What a PqqD family protein asks of an antibody

A tryptophan sat at the heart of this binding site, on a strand whose backbone was available to pair with an antibody loop. Around it lay a patch of leucines and phenylalanine, a cluster of polar amide side chains and several arginines. The target was a PqqD family protein from Cystobacter, and the binder was an antibody Fv made of a VH and a VL domain.

Target sequence: MSSQWRYTKTPDLRLRPLKEHGYLLVFTPSRPRLHWLNLNAWLIFELCDGKTEEQLRQAYVAAVSRKLSPEEAWSQLQAGLAQLERIDVVRKSEAKEVYI

Starting design: VH: QVQLVQSGAEVKKPGASVKVSCKASGYTFTYQFMHWVRQAPGQGLEWMGTIDPDSGGTNYAQKFQGRVSMTRDTSTSTVYMELSSLRYEDTAVYYCARFEPPSRDAFVREYPLYLDYWGQGTLVTVSS VL: QSVLTQPASVSGSPGQSITISCTGTSSDVGDYGFVSWYQQHPGKAPKLMIYEVSKRPSGVSSRFSGSKSGNTASLTISGLQAEDEADYYCFSFTFDSDDVFGGGTKLTVL

Predicted starting complex, target first:
């Protein structure tokens, strides 16, 4: 049985769009910290709706394809997910596949 | 060591604009947010806004929205604050001040919550 | 429109302790732990004395301490000295509005 990580948004976040420059301000109440997400991190955050890492890769690569190669997009996604998880803005959980 | 060195004093007429510079040294310029704060003579401190030197992204106090522009030049490690349509009540000392976050991340930064290093201040006098 | 209310002035004698208050609301001081305090001597730039309510930067005397109760943050200076005579400002994050300084408190050492 193979395992996959799925990424979801941390509950109870407070969010403020800073529309002028495309930044998202995020407050994490359980770690009382205030974060400034750039446009790419904001997009990655929005895509974290239960997707696996492979689903996120496909969605992110498609979303930024006008500006980034698939390899650049993949590198950004990995860095962005790690950063968002480290500050508890997204969470990952292991899910078992129903099929192999 | 961290240093924030601001441009010299300026005298301006009402209706003009002023552009104050703040040159940073002693740290990685693009990792640290910069605030601008002013103080009118005999008055308290007033937050004007903040800039992310990496992206140029800004967050301005509502009072200054439409009159203030904050920019940066990463090649010279310098931020700029420009205030337009000057009035007599804009006479003040203008400070840049930085926030040192614990993170070096490019995608996610801590929002500047306190101001650990301050420039020397720049007096802008608005008089006819 | 956030407002942080500080007393206009406080005074004390050398060796005494004094406390400067900074009162806001649940939307800034109350719900968030991001109050900082600044000391300013005449003609000089402000200096960070306390951040995140109660943390002291390296090089700041342990005579300075900070605390919070409800919507009020406090700066306490123990063992008051002549050089402590200055203006003191609190500063707070406000999630849905501008970040804000308090009006300032003039400390006089008698």
């Amino acid at each position: 049985m193979s395992s996959q990580w799925r990424y979801t948004k941390t509950p109870d976040l407070r969010l403020r769009p800073l529309k002028e420059h495309g930044y998202l301000l995020v407050f994490t109440p359980s770690r009382p910290r205030l974060h400034w997400l750039n446009l790419n991190a904001w997009l990655i955050f929005e895509l974290c709706d239960g997707k696996t890492e492979e689903q996120l890769r496909q969605a992110y690569v498609a979303a930024v394809s006008r500006k980034l190669s698939p390899e650049e997009a993949w590198s950004q996604l990995q860095a962005g997910l790690a950063q968002l998880e480290r500050i508890d803005v997204v969470r990952k959980s292991e899910a078992k596949e129903v099929y192999i | 060591q961290v240093q924030l060195v601001q441009s010299g004093a300026e005298v301006k007429k009402p209706g003009a604009s002023v552009k104050v510079s703040c040159k940073a040294s002693g740290y990685t310029f693009t990792y640290q947010f910069m605030h601008w704060v002013r103080q009118a003579p005999g008055q308290g401190l007033e937050w004007m806004g903040t800039i992310d030197p990496d992206s140029g992204g800004t967050n301005y106090a509502q009072k200054f929205q439409g009159r203030v522009s904050m920019t940066r030049d990463t090649s010279t490690s310098t931020v700029y604050m420009e205030l337009s349509s000057l009035r007599y009540e804009d006479t003040a000392v203008y400070y840049c001040a930085r926030f040192e976050p614990p993170s070096r991340d490019a995608f996610v930064r801590e929002y500047p919550l306190y101001l650990d290093y301050w420039g020397q201040g720049t007096l802008v006098t608005v008089s006819s | 429109q956030s407002v942080l209310t500080q007393p206009a002035s406080v005074s004390g004698s050398p060796g005494q302790s004094i406390t400067i208050s900074c009162t806001g609301t649940s939307s800034d001081v109350g719900d968030y732990g991001f109050v900082s305090w600044y000391q300013q001597h005449p003609g000089k730039a402000p200096k960070l004395m306390i951040y995140e309510v109660s943390k002291r930067p390296s090089g700041v005397s342990s005579r300075f301490s900070g605390s919070k109760s409800g919507n009020t943050a406090s700066l306490t200076i123990s063992g008051l000295q002549a050089e402590d005579e200055a203006d003191y400002y609190c500063f707070s994050f406000t999630f849905d509005s501008d970040d804000v300084f308090g009006g300032g408190t003039k400390l006089t050492v008698l």

All structures here were modelled, so every effect on binding is a prediction and not a measurement. Residues are numbered sequentially along each chain, without an antibody numbering scheme. Binder residues carry the label VH or VL, and unlabelled residues belong to the target.

In the starting design, the long CDR-H3 loop ran alongside the tryptophan, W36. VH F107, VH R109 and VH Y111 formed main-chain hydrogen bonds with N38, W36 and L34, respectively, while VH V108 nestled among H35, L37, L84 and I87. CDR-H2 reached Y23, and VL covered the surface around F27. A script chose the mutations and applied each set to the working design, meaning the best one found up to that point.

1. VH G57S + VH D105T + VH A106S was predicted to bind more weakly than the starting design. VH D105 had rested against Q83 and formed a salt bridge with R86, whereas the neutral threonine only grazed N38. VH position 106 lost its backbone hydrogen bond to N38, and VH S57 found no lasting contact. The antibody also shifted, and CDR-H2 lost its hydrogen bonds to Y23. The missing salt bridge was a plausible cost, though the mutations could not be judged separately.

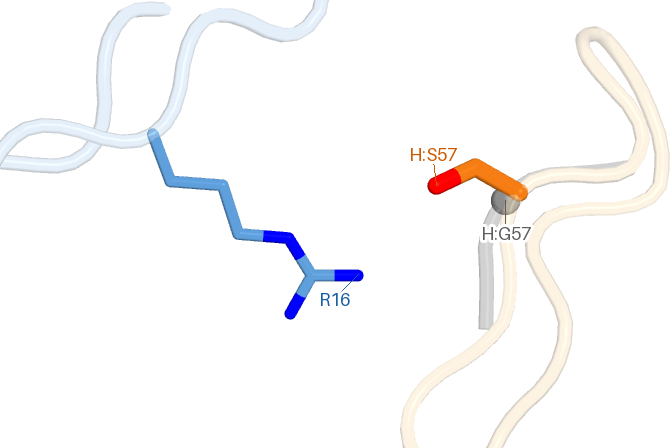
VH G57S near target R16, with the old binder overlaid on the new pose, the old residue in gray, the new one in orange and the target in blue. Only one of the repeated predictions is pictured each time, with dashes for its possible hydrogen bonds; the text counts only contacts that most of the models share.

2. With VH V108P + VL F34L + VL F95Y, the antibody was predicted to bind far worse. The valine had filled a hydrophobic recess and hydrogen-bonded to Q83 through its backbone, while both phenylalanines had touched F27 and its surroundings. The mutant could not be placed reliably, so its contacts were unknown. Proline restricts the backbone and lacks an amide hydrogen, which may have disturbed CDR-H3 where it paired with the target.

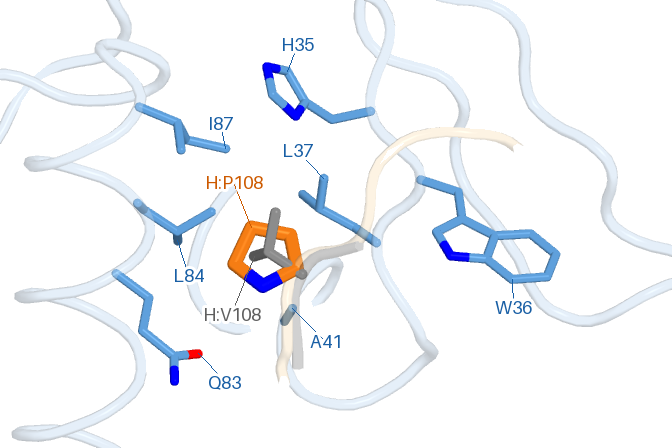
VH V108P with target residues including H35, L37, Q83, L84 and I87.

3. The design carrying VH R109H + VH Y111L + VH L113S was predicted to bind worse. VH R109 had paired with the backbone of W36, VH Y111 had lain across L25, L34 and W36, and VH L113 had leaned on L34. No dependable structure emerged for the new complex. Trading an aromatic ring for leucine and a leucine for serine probably left less nonpolar surface to cover this patch.

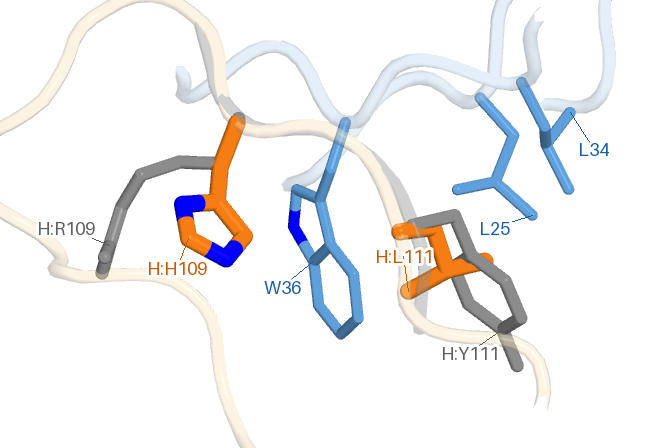
VH Y111L and VH R109H beside target L25, L34 and W36.

4. VH F33K + VH Y111R was predicted to bind much more weakly. Both original rings had pressed against W36, and both became flexible, positively charged side chains. Such groups can stack on tryptophan, but they are costly to bury beside leucines, and the nearby R33 offered a like charge. That explanation remained an inference, since the binding orientation was uncertain. The starting design stayed in place.

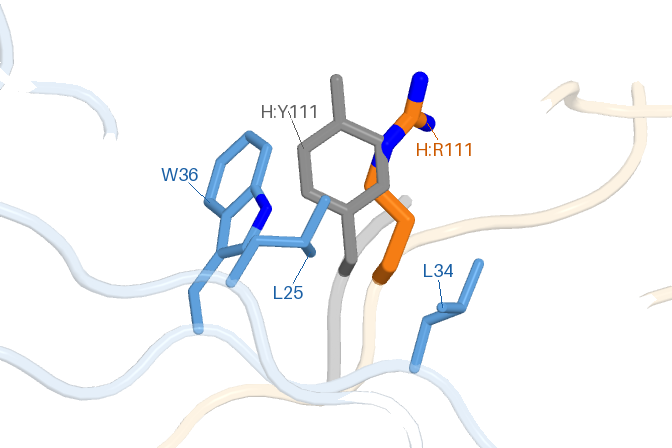
VH Y111R with target L25, L34 and W36.

5. VL F95L, on its own, was predicted to bind more tightly and became the working design. The phenylalanine had spread over R14, L15, R16, L25, F27 and L34, with a backbone hydrogen bond to R16. Leucine touched only R14 and R16. Elsewhere, VH F33 gained contact with H21 and Y23, while CDR-H2 gave up its hydrogen bonds to Y23. These contacts did not readily explain the gain, although a smaller aliphatic side chain may have let the Fv settle more comfortably.

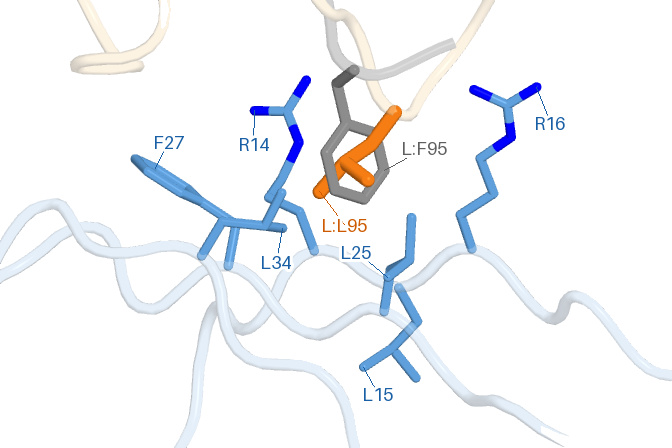
VL F95L among target R14, L15, R16, L25, F27 and L34.

6. Adding VH R104Y + VH Y111M gave a design that was predicted to bind far worse. In the working design, VH R104 hydrogen-bonded to the backbone of H21 and lay against Y23, and VH Y111 rested on W36. Tyrosine lacks the charge and flexibility of arginine, and methionine offers no flat face to a tryptophan. Either change could have mattered, and the modelled complex was too uncertain to distinguish them.

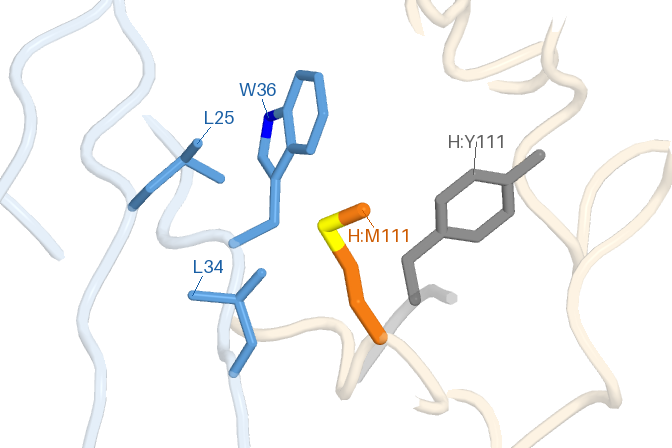
VH Y111M next to target L25, L34 and W36.

7. VH F107R + VL Y32N + VL F34D was predicted to bind much more weakly than the working design. VH F107 had sat against N40, A41, Q76, A79 and Q83, while VL Y32 covered F27 and VL F34 met target L34. The mutant had no well-defined position on the target. Replacing all of these rings with polar or charged groups probably removed too much packing at once.

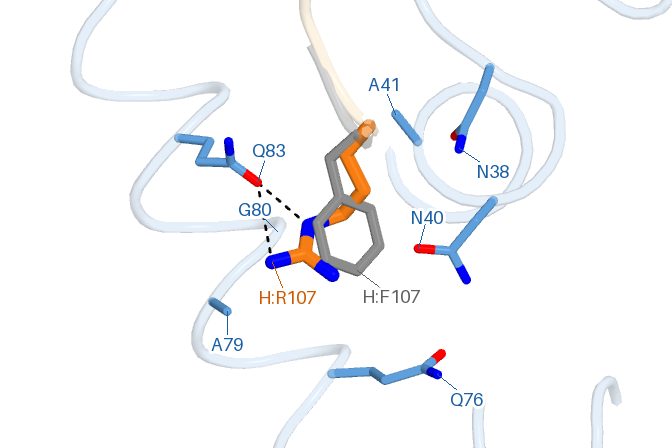
VH F107R with target residues including N38, N40, A41 and Q83.

8. The pair VH S55D + VH F107D was predicted to bind better, and both mutations were carried forward alongside VL F95L. VH D107 preserved the main-chain bond with N38 and added hydrogen bonds to N38, N40 and Q83. Asparagine and glutamine can donate hydrogen bonds to a carboxylate, an opportunity the phenyl ring had left unused. VH D55 bonded to Y23, where the serine had reached the backbone of E20. Nearby, VH T58 picked up H21, and VH N59 settled against L18 and W36. Either aspartate, or both, could have supplied the gain.

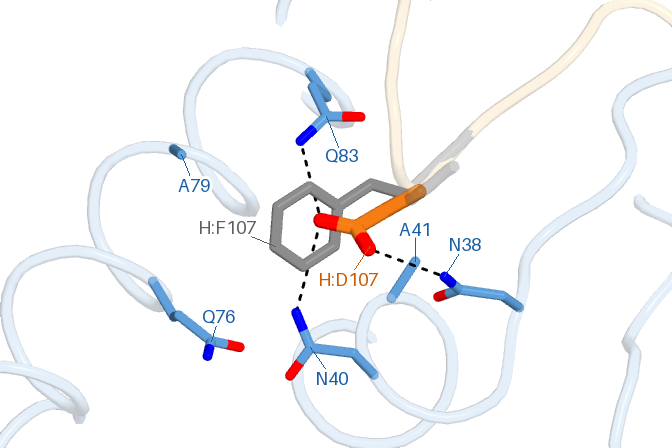
VH F107D among target N38, N40, A41, Q76, A79 and Q83.

9. With VH V108H + VL F34L, the Fv was predicted to bind far more weakly. The valine had fitted against L37, Q83 and I87, and VL F34 had contacted F27, P32 and R33. No trustworthy arrangement was found for the mutant. Histidine is larger and more polar than valine and may have suited that recess poorly, but this design alone could not separate its effect from the VL mutation.

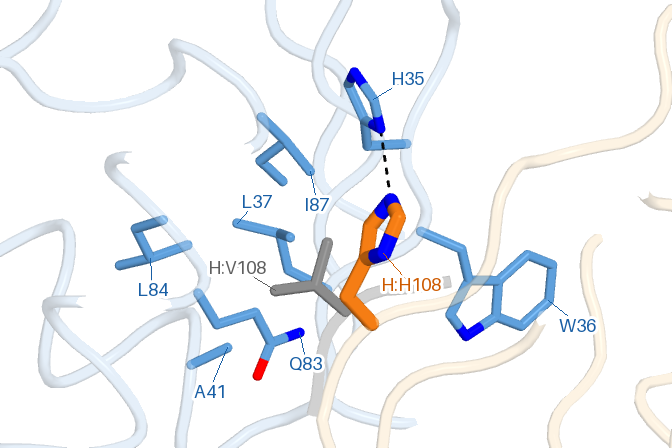
VH V108H with target residues including L37, Q83, L84 and I87.

10. VH D52L + VL F34L + VL L95I was predicted to bind more tightly and took over as the working design. VL I95 kept the leucine's contacts with R14, L15 and R16 and extended them to L25, F27 and L34, suggesting that its branching suited the hydrophobic patch. Its neighbour VL D96 gained a salt bridge with R14. VL L34 retained contact only with P32, and VH position 52 merely brushed W36 before and after. The isoleucine showed the clearest structural gain, though its contribution was not isolated. Because VL F34L was tolerated here, suspicion in designs 2 and 9 fell more heavily on the loss of VH V108.

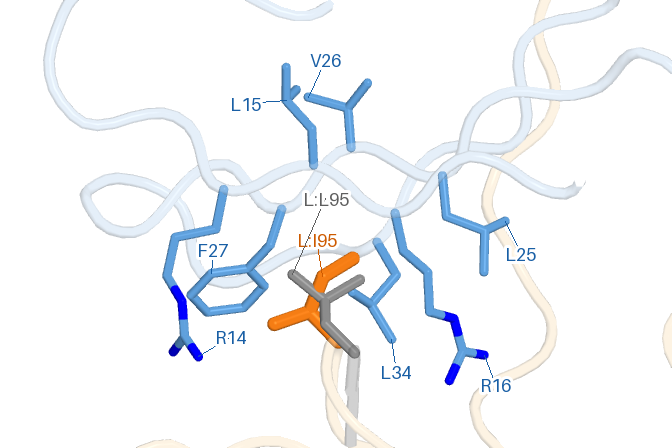
VL L95I with target residues including R14, R16, L25, F27 and L34.

11. The combination VH G57S + VH D107F + VH Y111F was predicted to bind far worse. VH G57 had made a backbone hydrogen bond to Y23, VH D107 had engaged N38, N40 and Q83, and VH Y111 had covered L25, L34 and W36. The new contacts could not be read with confidence. Phenylalanine cannot reproduce the aspartate's side-chain hydrogen bonds, but the loss of glycine's flexibility or the tyrosine's hydroxyl might also have contributed.

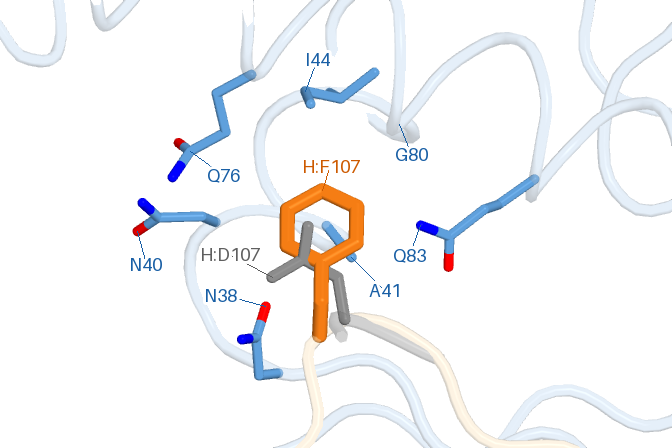
VH D107F with target residues including N38, N40, I44 and Q83.

12. Changed only by VH D105N, the antibody was predicted to bind more weakly. Asparagine still lay against Q83 but could not form the salt bridge with R86, and VH A106 and VH D107 lost their hydrogen bonds to Q83. Aspartate and asparagine are nearly the same size, so the comparison pointed to charge. The pairing with R86 may also have held this stretch of the loop in position.

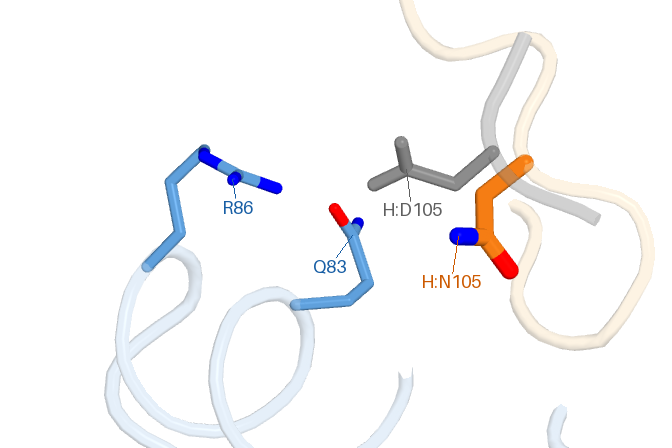
VH D105N beside target Q83 and R86.

13. VH D107H alone was predicted to bind worse. Histidine kept the main-chain pairing and the hydrogen bonds to N38 and N40, but its side chain bonded to Q76 in place of Q83. VH A106 also lost its backbone bond to Q83. Hydrogen-bonding ability was apparently not enough, and the compact, negatively charged aspartate seemed the closer match to this amide cluster.

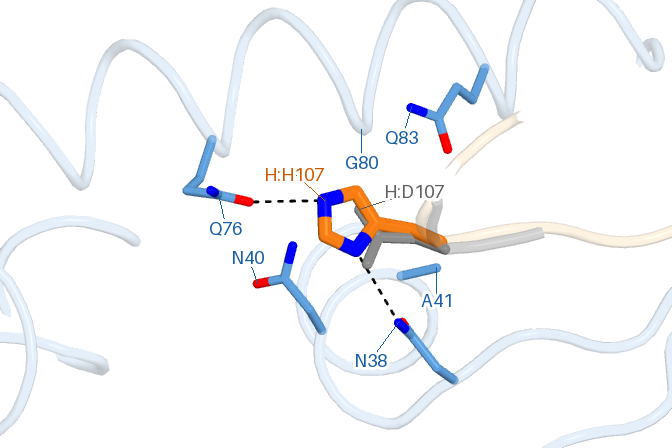
VH D107H among target N38, N40, A41, Q76, G80 and Q83.

14. The design with VH D107F + VH R109G + VL I95F was predicted to bind much worse. The main-chain bonds to N38 and W36 survived, but VH F107 offered only packing where the aspartate's side chain had made hydrogen bonds. VL F95 missed L15 and L25, which isoleucine had reached. The Fv moved on the target, and VH D55 lost hold of Y23. Glycine may additionally have loosened CDR-H3. Whichever mutation mattered most, keeping that backbone pairing did not preserve the predicted affinity.

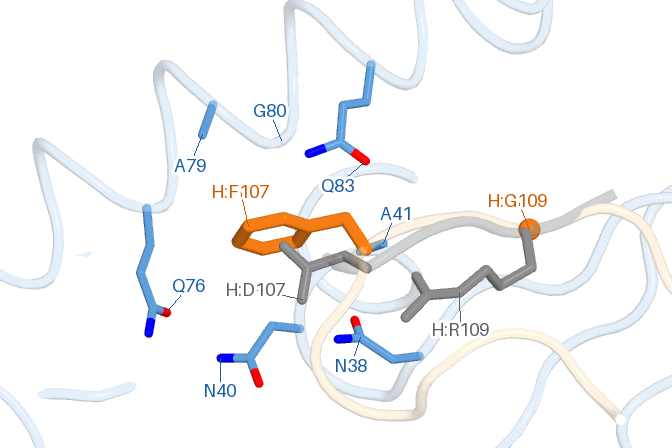
VH D107F and VH R109G with target residues including N38, N40, Q76 and Q83.

15. VH D107R + VH V108S was predicted to bind far more weakly. Arginine held the main-chain bond to N38 and touched A79, but gave up the rest of the aspartate's polar network. Serine stayed against L37 and hydrogen-bonded to Q83 while losing I87. The salt bridge between VH D105 and R86 disappeared too. The loop seemed to have lost both its polar fit and part of its hydrophobic anchor.

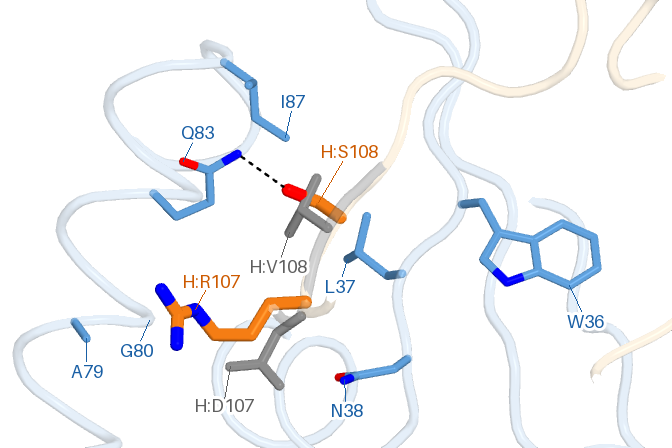
VH D107R and VH V108S with target residues including L37, N38, A79, Q83 and I87.

16. With VH D55E, the antibody was predicted to bind about as well as before, and the working design was retained. Glutamate kept the hydrogen bond to Y23 and reached N38 as well, but no longer nestled against the tyrosine. The position appeared to accept either length of acidic side chain, with no clear benefit from the added bond.

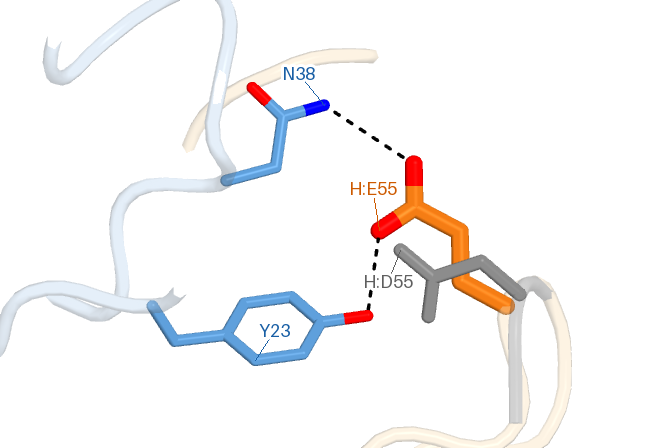
VH D55E beside target Y23 and N38.

The best design overall was design 10, which was predicted to bind far more tightly than the starting antibody and had a confidently modelled interface. It differed from the start by VH D52L + VH S55D + VH F107D + VL F34L + VL F95I.

Final design: VH: QVQLVQSGAEVKKPGASVKVSCKASGYTFTYQFMHWVRQAPGQGLEWMGTILPDDGGTNYAQKFQGRVSMTRDTSTSTVYMELSSLRYEDTAVYYCARFEPPSRDADVREYPLYLDYWGQGTLVTVSS VL: QSVLTQPASVSGSPGQSITISCTGTSSDVGDYGLVSWYQQHPGKAPKLMIYEVSKRPSGVSSRFSGSKSGNTASLTISGLQAEDEADYYCFSFTIDSDDVFGGGTKLTVL

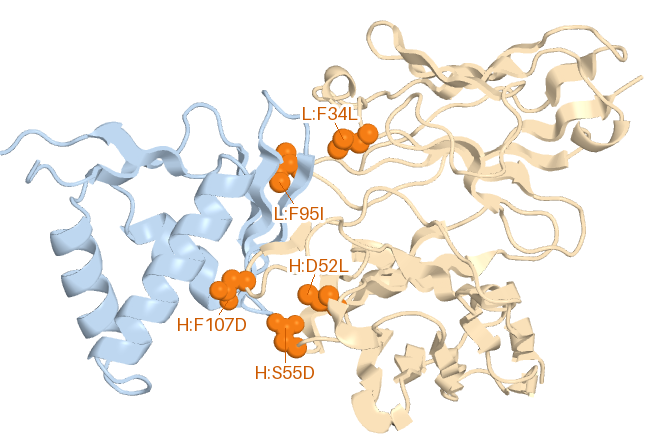
The whole final complex, with the target in pale blue, the binder in pale orange and the side chains that differ from the start as orange spheres.

The predictions favored a binder whose CDR-H3 paired with the target backbone at L34, W36 and N38, with side chains matched to each neighbouring surface. The clearest preferences, each supported by a single mutation, were aspartate at VH 105 facing R86 and aspartate at VH 107 among N38, N40 and Q83. Combined mutations suggested keeping a small hydrophobic residue such as valine at VH 108, against L37 and I87, and tyrosine at VH 111, across L25, L34 and W36.

Around that loop, the predictions favored a branched aliphatic residue at VL 95, with isoleucine covering the patch more fully than leucine, and accepted either aspartate or glutamate at VH 55 beside Y23. They argued against neutralizing VH 105 or placing a bulky or positive side chain at VH 107. With less certainty about the individual mutations, they also argued against proline or polar residues at VH 108 and against stripping away the aromatic rings that met W36.